# Antibody variants against a cupin mannose-6-phosphate isomerase

The target is a cupin superfamily mannose-6-phosphate isomerase from Bacillota.

Target sequence: MKINNIFDITGTKFPAGRLTRVMVGPGAPIEAEGFVMGYVTIFPQGSVPLHLHHQEEVYVILRGNGKIHVNDETADIKAGDYIYIDSDSTHLLENTSNEDMIMLFCYSPKGIVEHWQEELEGK

Starting Fv, with heavy (HC) and light (LC) chains each numbered sequentially: VH: EVQLVQSGAEVKKPGASVKVSCKASGYNLNALLIHWVRQAPGQGLEWIGGIRFLFGTKFYRRKFQGRVTMTADTSTSTVYMELSSLRSEDTAVYYCARFNLDAAHVFDYWGQGTLVTVSS VL: DVQVTQSPSSLSASVGDRVTITCRSSQSIKNEDGFEFLSWYLHKPGKAPQLLIYEVSNRASGVPDRFSGSGSGTDFTLTISSLQPEDFATYYCQQMYEGVITFGQGTKVEIK

The two are predicted to dock like this:
């Protein structure tokens, strides 16, 4: 059994206005065999910019409200909502409010998604 | 490089509306946020609101809620700000600016400004 | 809305002088993660504002070393260590807290 606390993780601040704390995954405090999981603070007007990857993914909205865009679909989302994103689907999550949005993500299979590094490099 | 080019000066009467354009060039639209900031004669800078270019999500300052409308046209890379029910107090230079969320939440590129004069 | 107030409203200085401008917010602007979105701009008549300092103390690209920022919580300072002829302008602080952006009223720096 391994126990850690989200708030002991410093996290990575991304140009699109979010702070991502990877809890489970390669180089995270806990490594799992099959998946990656993170805790994301999305600042007002912040986003997870439009991207895709081969991993299937779930977002769970813990606090706040905003919009989710998956392929050609758009929906308003709020705390308590969870969103399944199929493999190779384009997706973008945006905070449309004046308060922080808190989101958990989990994706599988494990790995580092290329869009994080590209985003940090200003691509 | 990002370049923001605004439409020309306008003269309006009280009660009318004005629509100012801001064309963005040399920029990746994926994370583009365009905000509007104005400066009345002899006054400081005042934030009006902004728009996310992709999907057109709006972020209006409460003071302007109900009078301001922002739209984005992705085909022309242009953002529009329309201010209605104009008063003499709305006389100002209106700037569009890129709102950079790179941890800083700052305006790093600005348009040249558009003078809007409201007089009877 | 969080308000920010600058001091002084104006000042006269000579080339080579050390200039200090303060910005005070009506409440702490430190968010839950410890970030403070406080920035400084330079504005000359007939030109668009120019970003100088972001996130309290970071110089924007191309901004000379003579500009520095400091502070925390409610009290923030822009310092120009040795004033140059091109530094005569109006300076604004800006904050962003809970999605609302406000600017200070400005500090005009004039040649003595």
């Amino acid at each position: 059994m391994k126990i850690n606390n989200i708030f002991d993780i410093t996290g990575t601040k991304f140009p699109a206005g979010r702070l991502t704390r990877v809890m489970v995954g390669p180089g995270a405090p806990i490594e799992a065999e099959g998946f990656v999981m993170g805790y994301v603070t999305i600042f007002p007007q912040g986003s997870v910019p439009l991207h895709l990857h081969h991993q299937e993914e779930v977002y769970v909205i813990l606090r706040g409200n905003g919009k989710i865009h998956v392929n050609d679909e758009t929906a308003d989302i709020k705390a308590g909502d969870y969103i399944y994103i199929d493999s190779d689907s384009t997706h973008l999550l945006e905070n449309t409010s004046n308060e922080d949005m808190i989101m958990l993500f989990c994706y599988s299979p494990k790995g580092i998604v290329e869009h994080w590094q590209e985003e940090l490099e200003g691509k | 490089e990002v370049q923001l080019v605004q439409s020309g000066a306008e003269v309006k009467k009280p009660g009318a509306s004005v629509k100012v354009s801001c064309k963005a060039s040399g920029y990746n639209l994926n994370a583009l946020l365009i905000h509007w900031v104005r400066q009345a004669p002899g006054q400081g800078l005042e934030w009006i609101g902004g728009i996310r270019f992709l999907f057109g999500t709006k972020f209006y300052r409460r003071k302007f809620q109900g009078r301001v409308t922002m739209t984005a046209d992705t085909s022309t890379s242009t953002v529009y700000m329309e201010l209605s029910s104009l008063r003499s107090e709305d006389t100002a230079v209106y700037y569009c600016a890129r709102f950079n969320l790179d941890a800083a939440h700052v305006f790093d590129y600005w348009g040249q400004g558009t003078l809007v004069t409201v007089s009877s | 809305d969080v308000q920010v107030t600058q001091s002084p409203s104006s000042l006269s200085a000579s080339v080579g002088d050390r200039v200090t401008i303060t910005c005070r917010s009506s409440q702490s602007i430190k968010n839950e993660d410890g970030f403070e979105f406080l920035s400084w701009y330079l504005h000359k008549p007939g030109k668009a504002p120019q970003l100088l300092i972001y996130e309290v103390s970071n110089r924007a690209s191309g901004v000379p070393d003579r500009f520095s920022g400091s502070g925390s919580g409610t009290d923030f300072t822009l310092t120009i260590s040795s004033l140059q002829p091109e530094d005569f302008a109006t300076y604004y602080c800006q904050q962003m807290y809970e999605g609302v952006i406000t600017f200070g009223q400005g500090t005009k720096v004039e040649i003595k």

All structures and binding effects described here are computed, and none has been tested experimentally.

## HC N30→D and HC R52→Y

Q: HC N30 touches target L50 and hydrogen-bonds to its backbone. HC R52 forms a salt bridge with target E94 and hydrogen-bonds to the Q45 and G46 backbone. How do aspartate and tyrosine compare?

A: They are predicted to weaken binding greatly, so the start remains the working design. No reliable pose emerges, though lost hydrogen bonds and charge pairing may contribute.

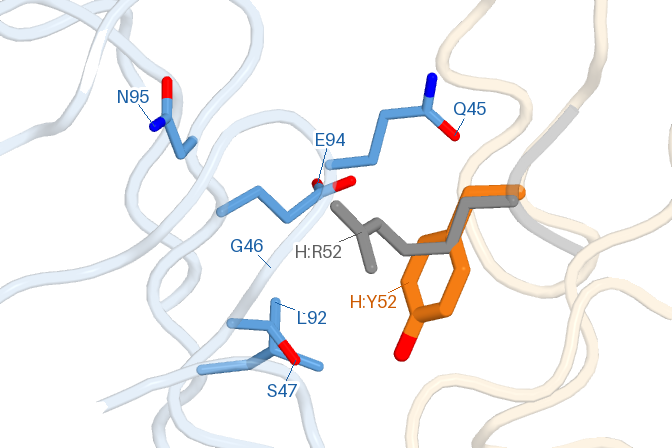
HC R52→Y is shown near target Q45, G46 and E94, with the old side chain gray, the new orange and target residues blue. The close-ups each come from a single predicted structure, whose polar contacts are dashed; the description keeps to bonds found in a majority of the models.

## HC L33→H, HC T57→N and LC D33→T

Q: HC L33 grazes target Q45, HC T57 hydrogen-bonds to target E94, and LC D33 touches target L19 while pairing with R21. What happens with histidine, asparagine and threonine, respectively?

A: A large predicted loss follows, and the design is dropped. Its placement is uncertain. Threonine cannot keep the salt bridge, but any of the changes could be responsible.

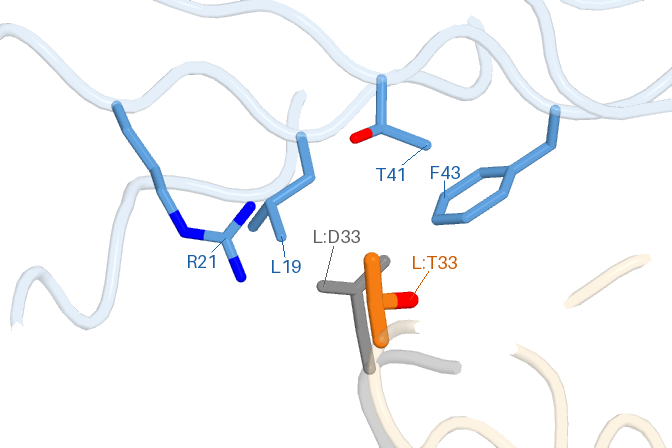
LC D33→T appears beside target L19 and R21.

## LC D33→E

Q: Besides contacting target L19 and R21, LC D33 in CDR-L1 lies near the negative charge of target D100. What does a longer acid do?

A: Glutamate is predicted to strengthen binding and enters the working design. It keeps both contacts, packs against target T41 and F43, and hydrogen-bonds to T41. The extra methylene probably carries the charge toward better partners and away from D100.

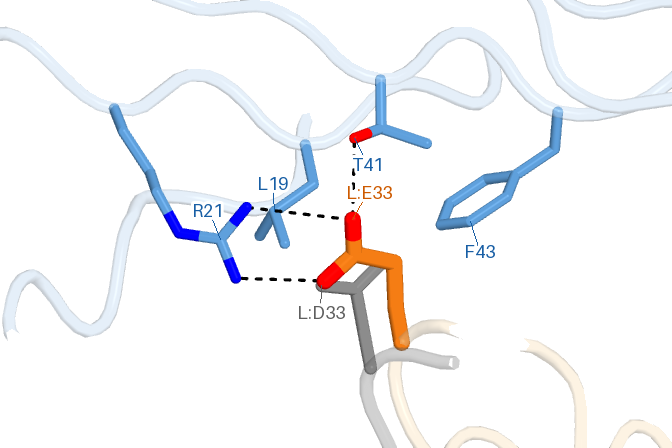
LC D33→E is drawn with target L19, R21, T41 and F43.

## HC L33→T and LC F35→W

Q: HC L33 brushes target Q45, while LC F35 rests against target K13, L19 and F43. What if the first shrinks to threonine and the second grows to tryptophan?

A: The pair is computed to be highly unfavorable and is discarded. Without a dependable bound model, crowding by tryptophan is only a guess.

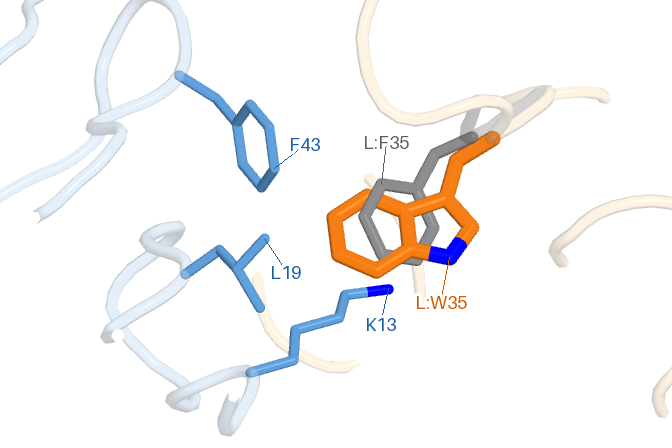
LC F35→W is shown among target K13, L19 and F43.

## HC A103→L, LC E32→S and LC F35→L

Q: HC A103 has no persistent target contact. LC E32 pairs with target R63 but sits near acidic D100, and LC F35 covers target K13, L19 and F43. How do leucine, serine and leucine fare?

A: Predicted binding is about the same, and the working design stands. LC S32 hydrogen-bonds to target D100, LC L35 retains only target F43, and HC L103 finds no steady partner. The new bond may offset reduced packing.

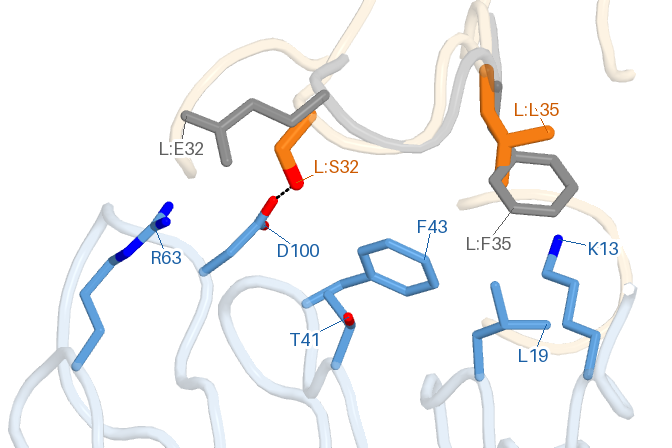
LC E32→S and LC F35→L appear with target F43, R63 and D100.

## HC L33→K and LC F37→L

Q: HC L33 lies at the edge of target Q45, and LC F37 leans on target F43. What follows from lysine and leucine in their places?

A: This design is predicted to impair binding severely and is set aside. It has no trustworthy pose to explain why; partly burying a charge or removing an aromatic contact could be costly.

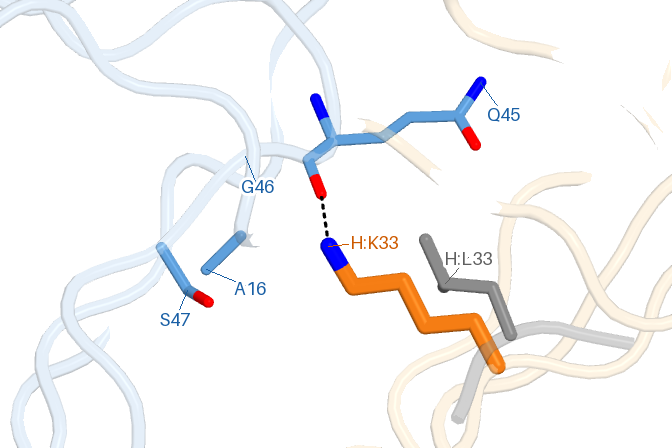
HC L33→K is pictured near target A16 and Q45.

## HC L54→I and LC E98→L

Q: HC L54 contacts target L50, and LC E98 sits near the like charge of target E99. Do isoleucine and an uncharged leucine make a difference?

A: Computed binding hardly moves, so neither is kept. HC I54 still meets target L50, LC L98 skims target N98, and HC N30 loses its hydrogen bond. Any relief of repulsion seems small or offset.

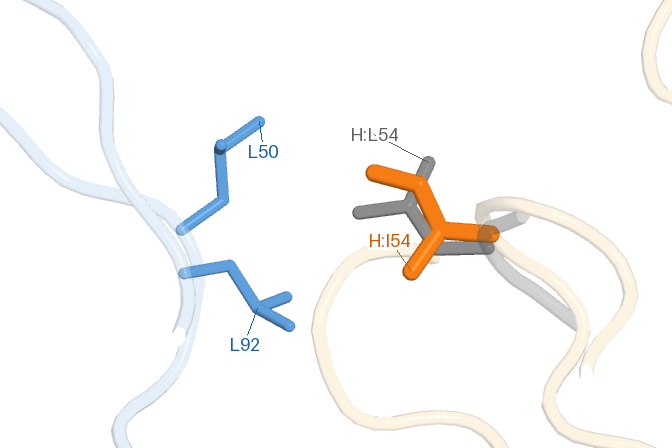
HC L54→I is shown beside target L50 and L92.

## HC R52→Y and HC A103→W

Q: HC R52 links target Q45, G46 and E94, whereas HC A103 has no regular partner. What do tyrosine and tryptophan bring?

A: The result is a predicted loss, and the working design stays. HC W103 packs against target K13 and bonds to it through the backbone, but HC Y52 merely rests on target E94. Arginine's missing polar interactions probably outweigh the additions.

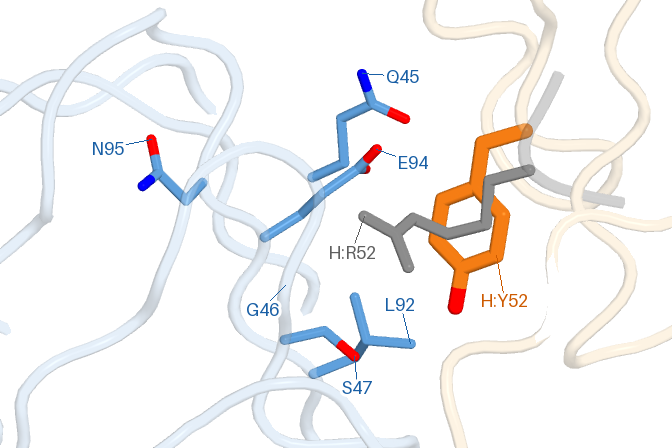
HC R52→Y appears with target Q45, G46 and E94.

## HC L54→F and LC F37→M

Q: HC L54 touches target L50, and LC F37 touches target F43. What if the former becomes phenylalanine and the latter methionine?

A: Together they are computed to be unfavorable and are rejected. HC F54 additionally reaches target H69 and L92, but LC M37 makes no lasting contact, and HC N28 and HC N30 lose their bonds to the target backbone. The lost aromatic packing or a displaced CDR-H1 could explain it.

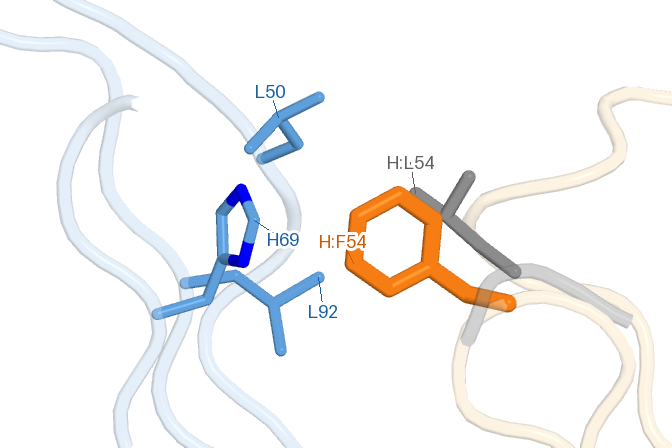
HC L54→F is drawn with target L50, H69 and L92.

## HC A31→I, HC F99→L and LC F35→L

Q: HC A31 lacks a stable contact, HC F99 grazes target Q45, and LC F35 meets target K13, L19 and F43. How does a design with isoleucine and two leucines perform?

A: It is predicted to bind about equally well and is not adopted. HC I31 reaches target P49, HC L99 still grazes target Q45, and LC L35 holds only target F43. Hydrogen bonds also shift elsewhere, so gains and losses may cancel.

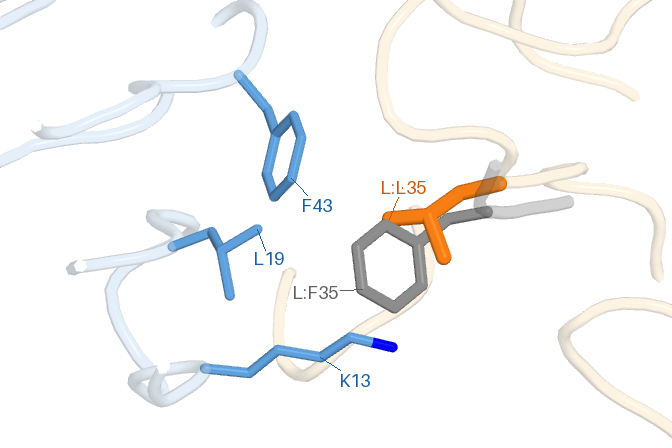
LC F35→L is pictured with target K13, L19 and F43.

## HC R52→Y

Q: From CDR-H2, HC R52 bonds to the target's Q45 and G46 backbone and pairs with E94. What does tyrosine do alone?

A: It is predicted to weaken binding, so arginine stays. Only packing against target E94 survives. This isolated change suggests that a neutral ring cannot replace arginine's charge and hydrogen-bond donors.

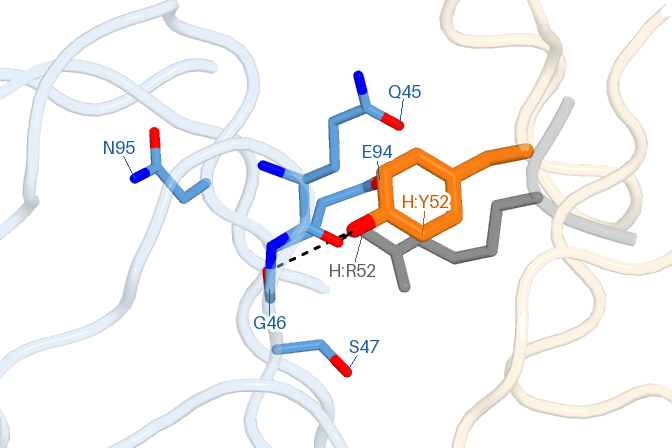
HC R52→Y is shown beside target Q45, G46, S47 and E94.

## HC N30→M and HC T57→R

Q: HC N30 bonds to the backbone of target L50, while HC T57 bonds to target E94 and touches T96. How do the longer methionine and arginine fare?

A: A large predicted loss rules them out, with no credible pose to inspect. Arginine might complement target E94 in charge yet fit threonine's space poorly, although the methionine could equally be responsible.

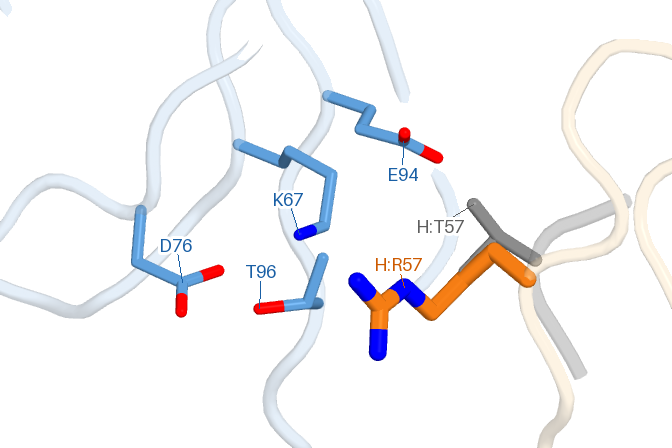
HC T57→R appears near target E94 and T96.

## HC R52→W

Q: HC R52 makes polar contacts with target Q45, G46 and E94. How does tryptophan's broad ring compare?

A: The change is predicted to impair binding and is not retained. HC W52 spreads over target Q45, G46, S47 and E94 without arginine's hydrogen bonds or salt bridge. As with tyrosine, packing appears insufficient here.

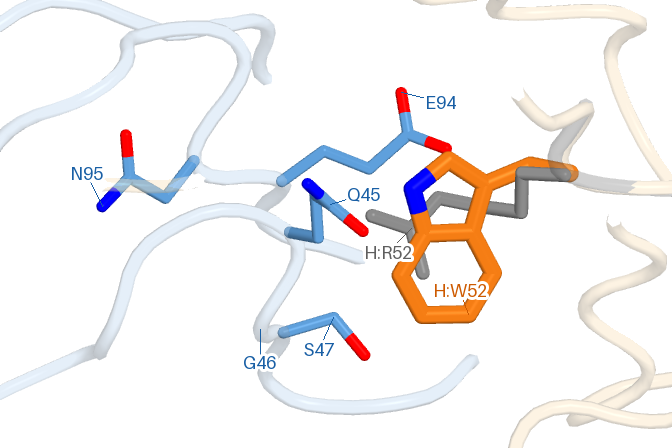
HC R52→W is drawn with target Q45, G46, S47 and E94.

## HC F99→L, HC D102→Y and HC A103→L

Q: In CDR-H3, HC F99 brushes target Q45, HC D102 touches target P15 and shares a backbone hydrogen bond with it, and HC A103 has no steady contact. What about leucine, tyrosine and leucine?

A: This is a predicted gain, and all three join the working design. HC Y102 lies along target K13, F14 and P15, its backbone bonding to K13, and HC H105 gains a bond to the target P44 backbone. The leucines add no contacts, making tyrosine's wider reach a plausible but unisolated cause.

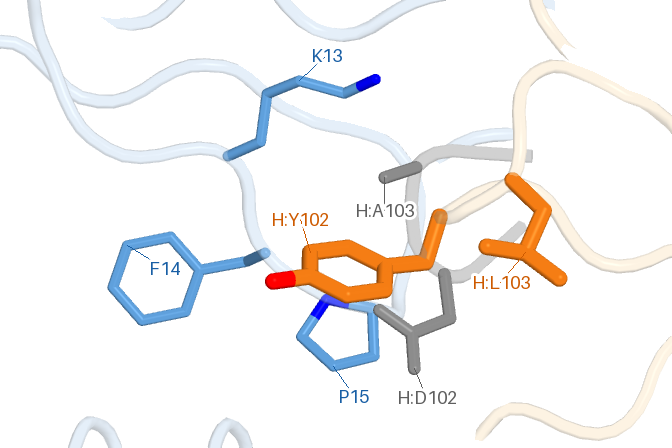
HC D102→Y and HC A103→L are shown with target K13, F14 and P15.

## HC L33→H and HC Y102→F

Q: HC L33 skims target Q45, and HC Y102 covers target K13, F14 and P15. What comes of introducing histidine and removing tyrosine's hydroxyl?

A: Predicted binding is essentially unchanged, and the working design is kept. HC H33 bonds to the target Q45 backbone, but HC H35 loses its Q45 bond, and HC R52 trades its backbone bonds for one to target S47. HC F102 covers the same residues as tyrosine, suggesting that the hydroxyl matters little.

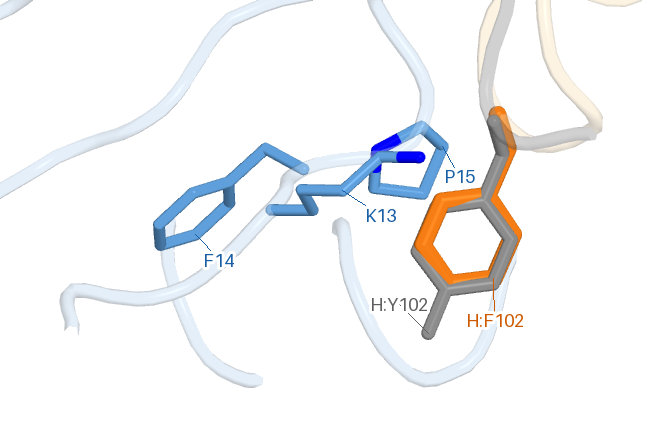
HC Y102→F appears beside target K13, F14 and P15.

## HC A31→I and LC E32→S

Q: HC A31 now lightly touches target A16 and P49, while LC E32 pairs with target R63 close to D100. What do isoleucine and serine do together?

A: They are predicted to improve binding and are carried forward. HC I31 packs against target A16 and P49, and LC S32 bonds to target D100 through side chain and backbone. Fuller packing and less repulsion probably outweigh losing the salt bridge and HC N30's contacts. Each change previously accompanied LC F35→L, which may have masked a benefit.

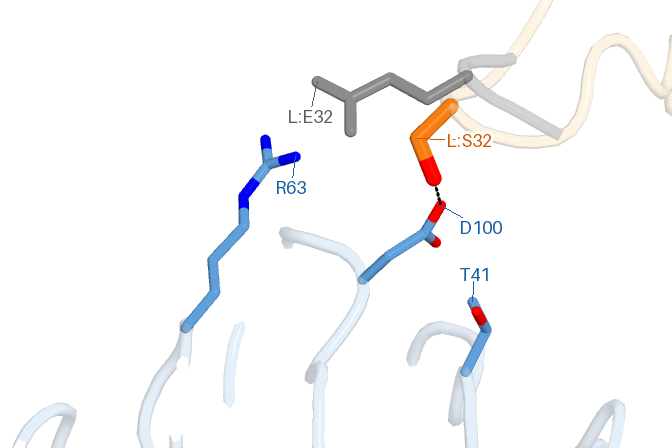
LC E32→S is pictured with target T41, R63 and D100.

## What this target wants from a binder

The best design overall combines HC A31→I, F99→L, D102→Y and A103→L with LC E32→S and D33→E. It shows a large predicted gain over the start, with a confidently modeled interface.

Final sequence: VH: EVQLVQSGAEVKKPGASVKVSCKASGYNLNILLIHWVRQAPGQGLEWIGGIRFLFGTKFYRRKFQGRVTMTADTSTSTVYMELSSLRSEDTAVYYCARLNLYLAHVFDYWGQGTLVTVSS VL: DVQVTQSPSSLSASVGDRVTITCRSSQSIKNSEGFEFLSWYLHKPGKAPQLLIYEVSNRASGVPDRFSGSGSGTDFTLTISSLQPEDFATYYCQQMYEGVITFGQGTKVEIK

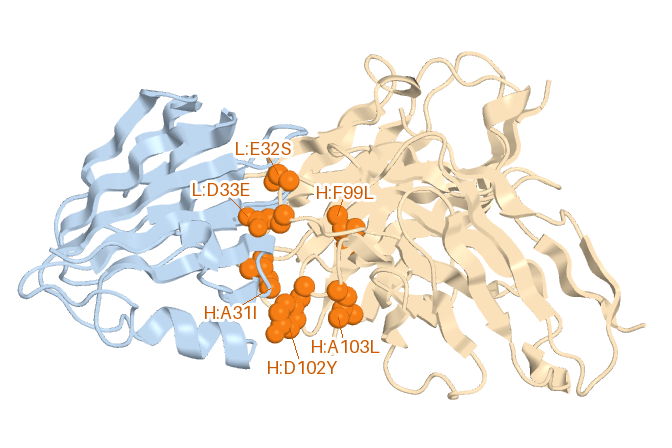
The whole final complex shows the target in pale blue, the binder in pale orange and side chains differing from the start as orange spheres.

The predictions most directly favor arginine at HC 52, pairing with target E94 and bonding to nearby backbone, and glutamate at LC 33, reaching target R21 and T41. With less certainty, combined changes favor an aromatic ring at HC 102 along target K13 to P15, a branched hydrophobic residue at HC 31 against target A16 and P49, and a small neutral hydrogen-bond donor at LC 32 beside target D100.

The modeled interface also keeps LC F35 and LC F37 around target F43, HC L54 and HC F55 against target L50, H69 and L92, HC T57 bonded to target E94, and LC E55 paired with target K13.

The predictions argue against tyrosine or tryptophan at HC 52. Replacing HC N30, HC T57 or LC F37, putting lysine or threonine at HC 33, or enlarging LC F35 also warrants caution, although those predicted losses all come from combined changes.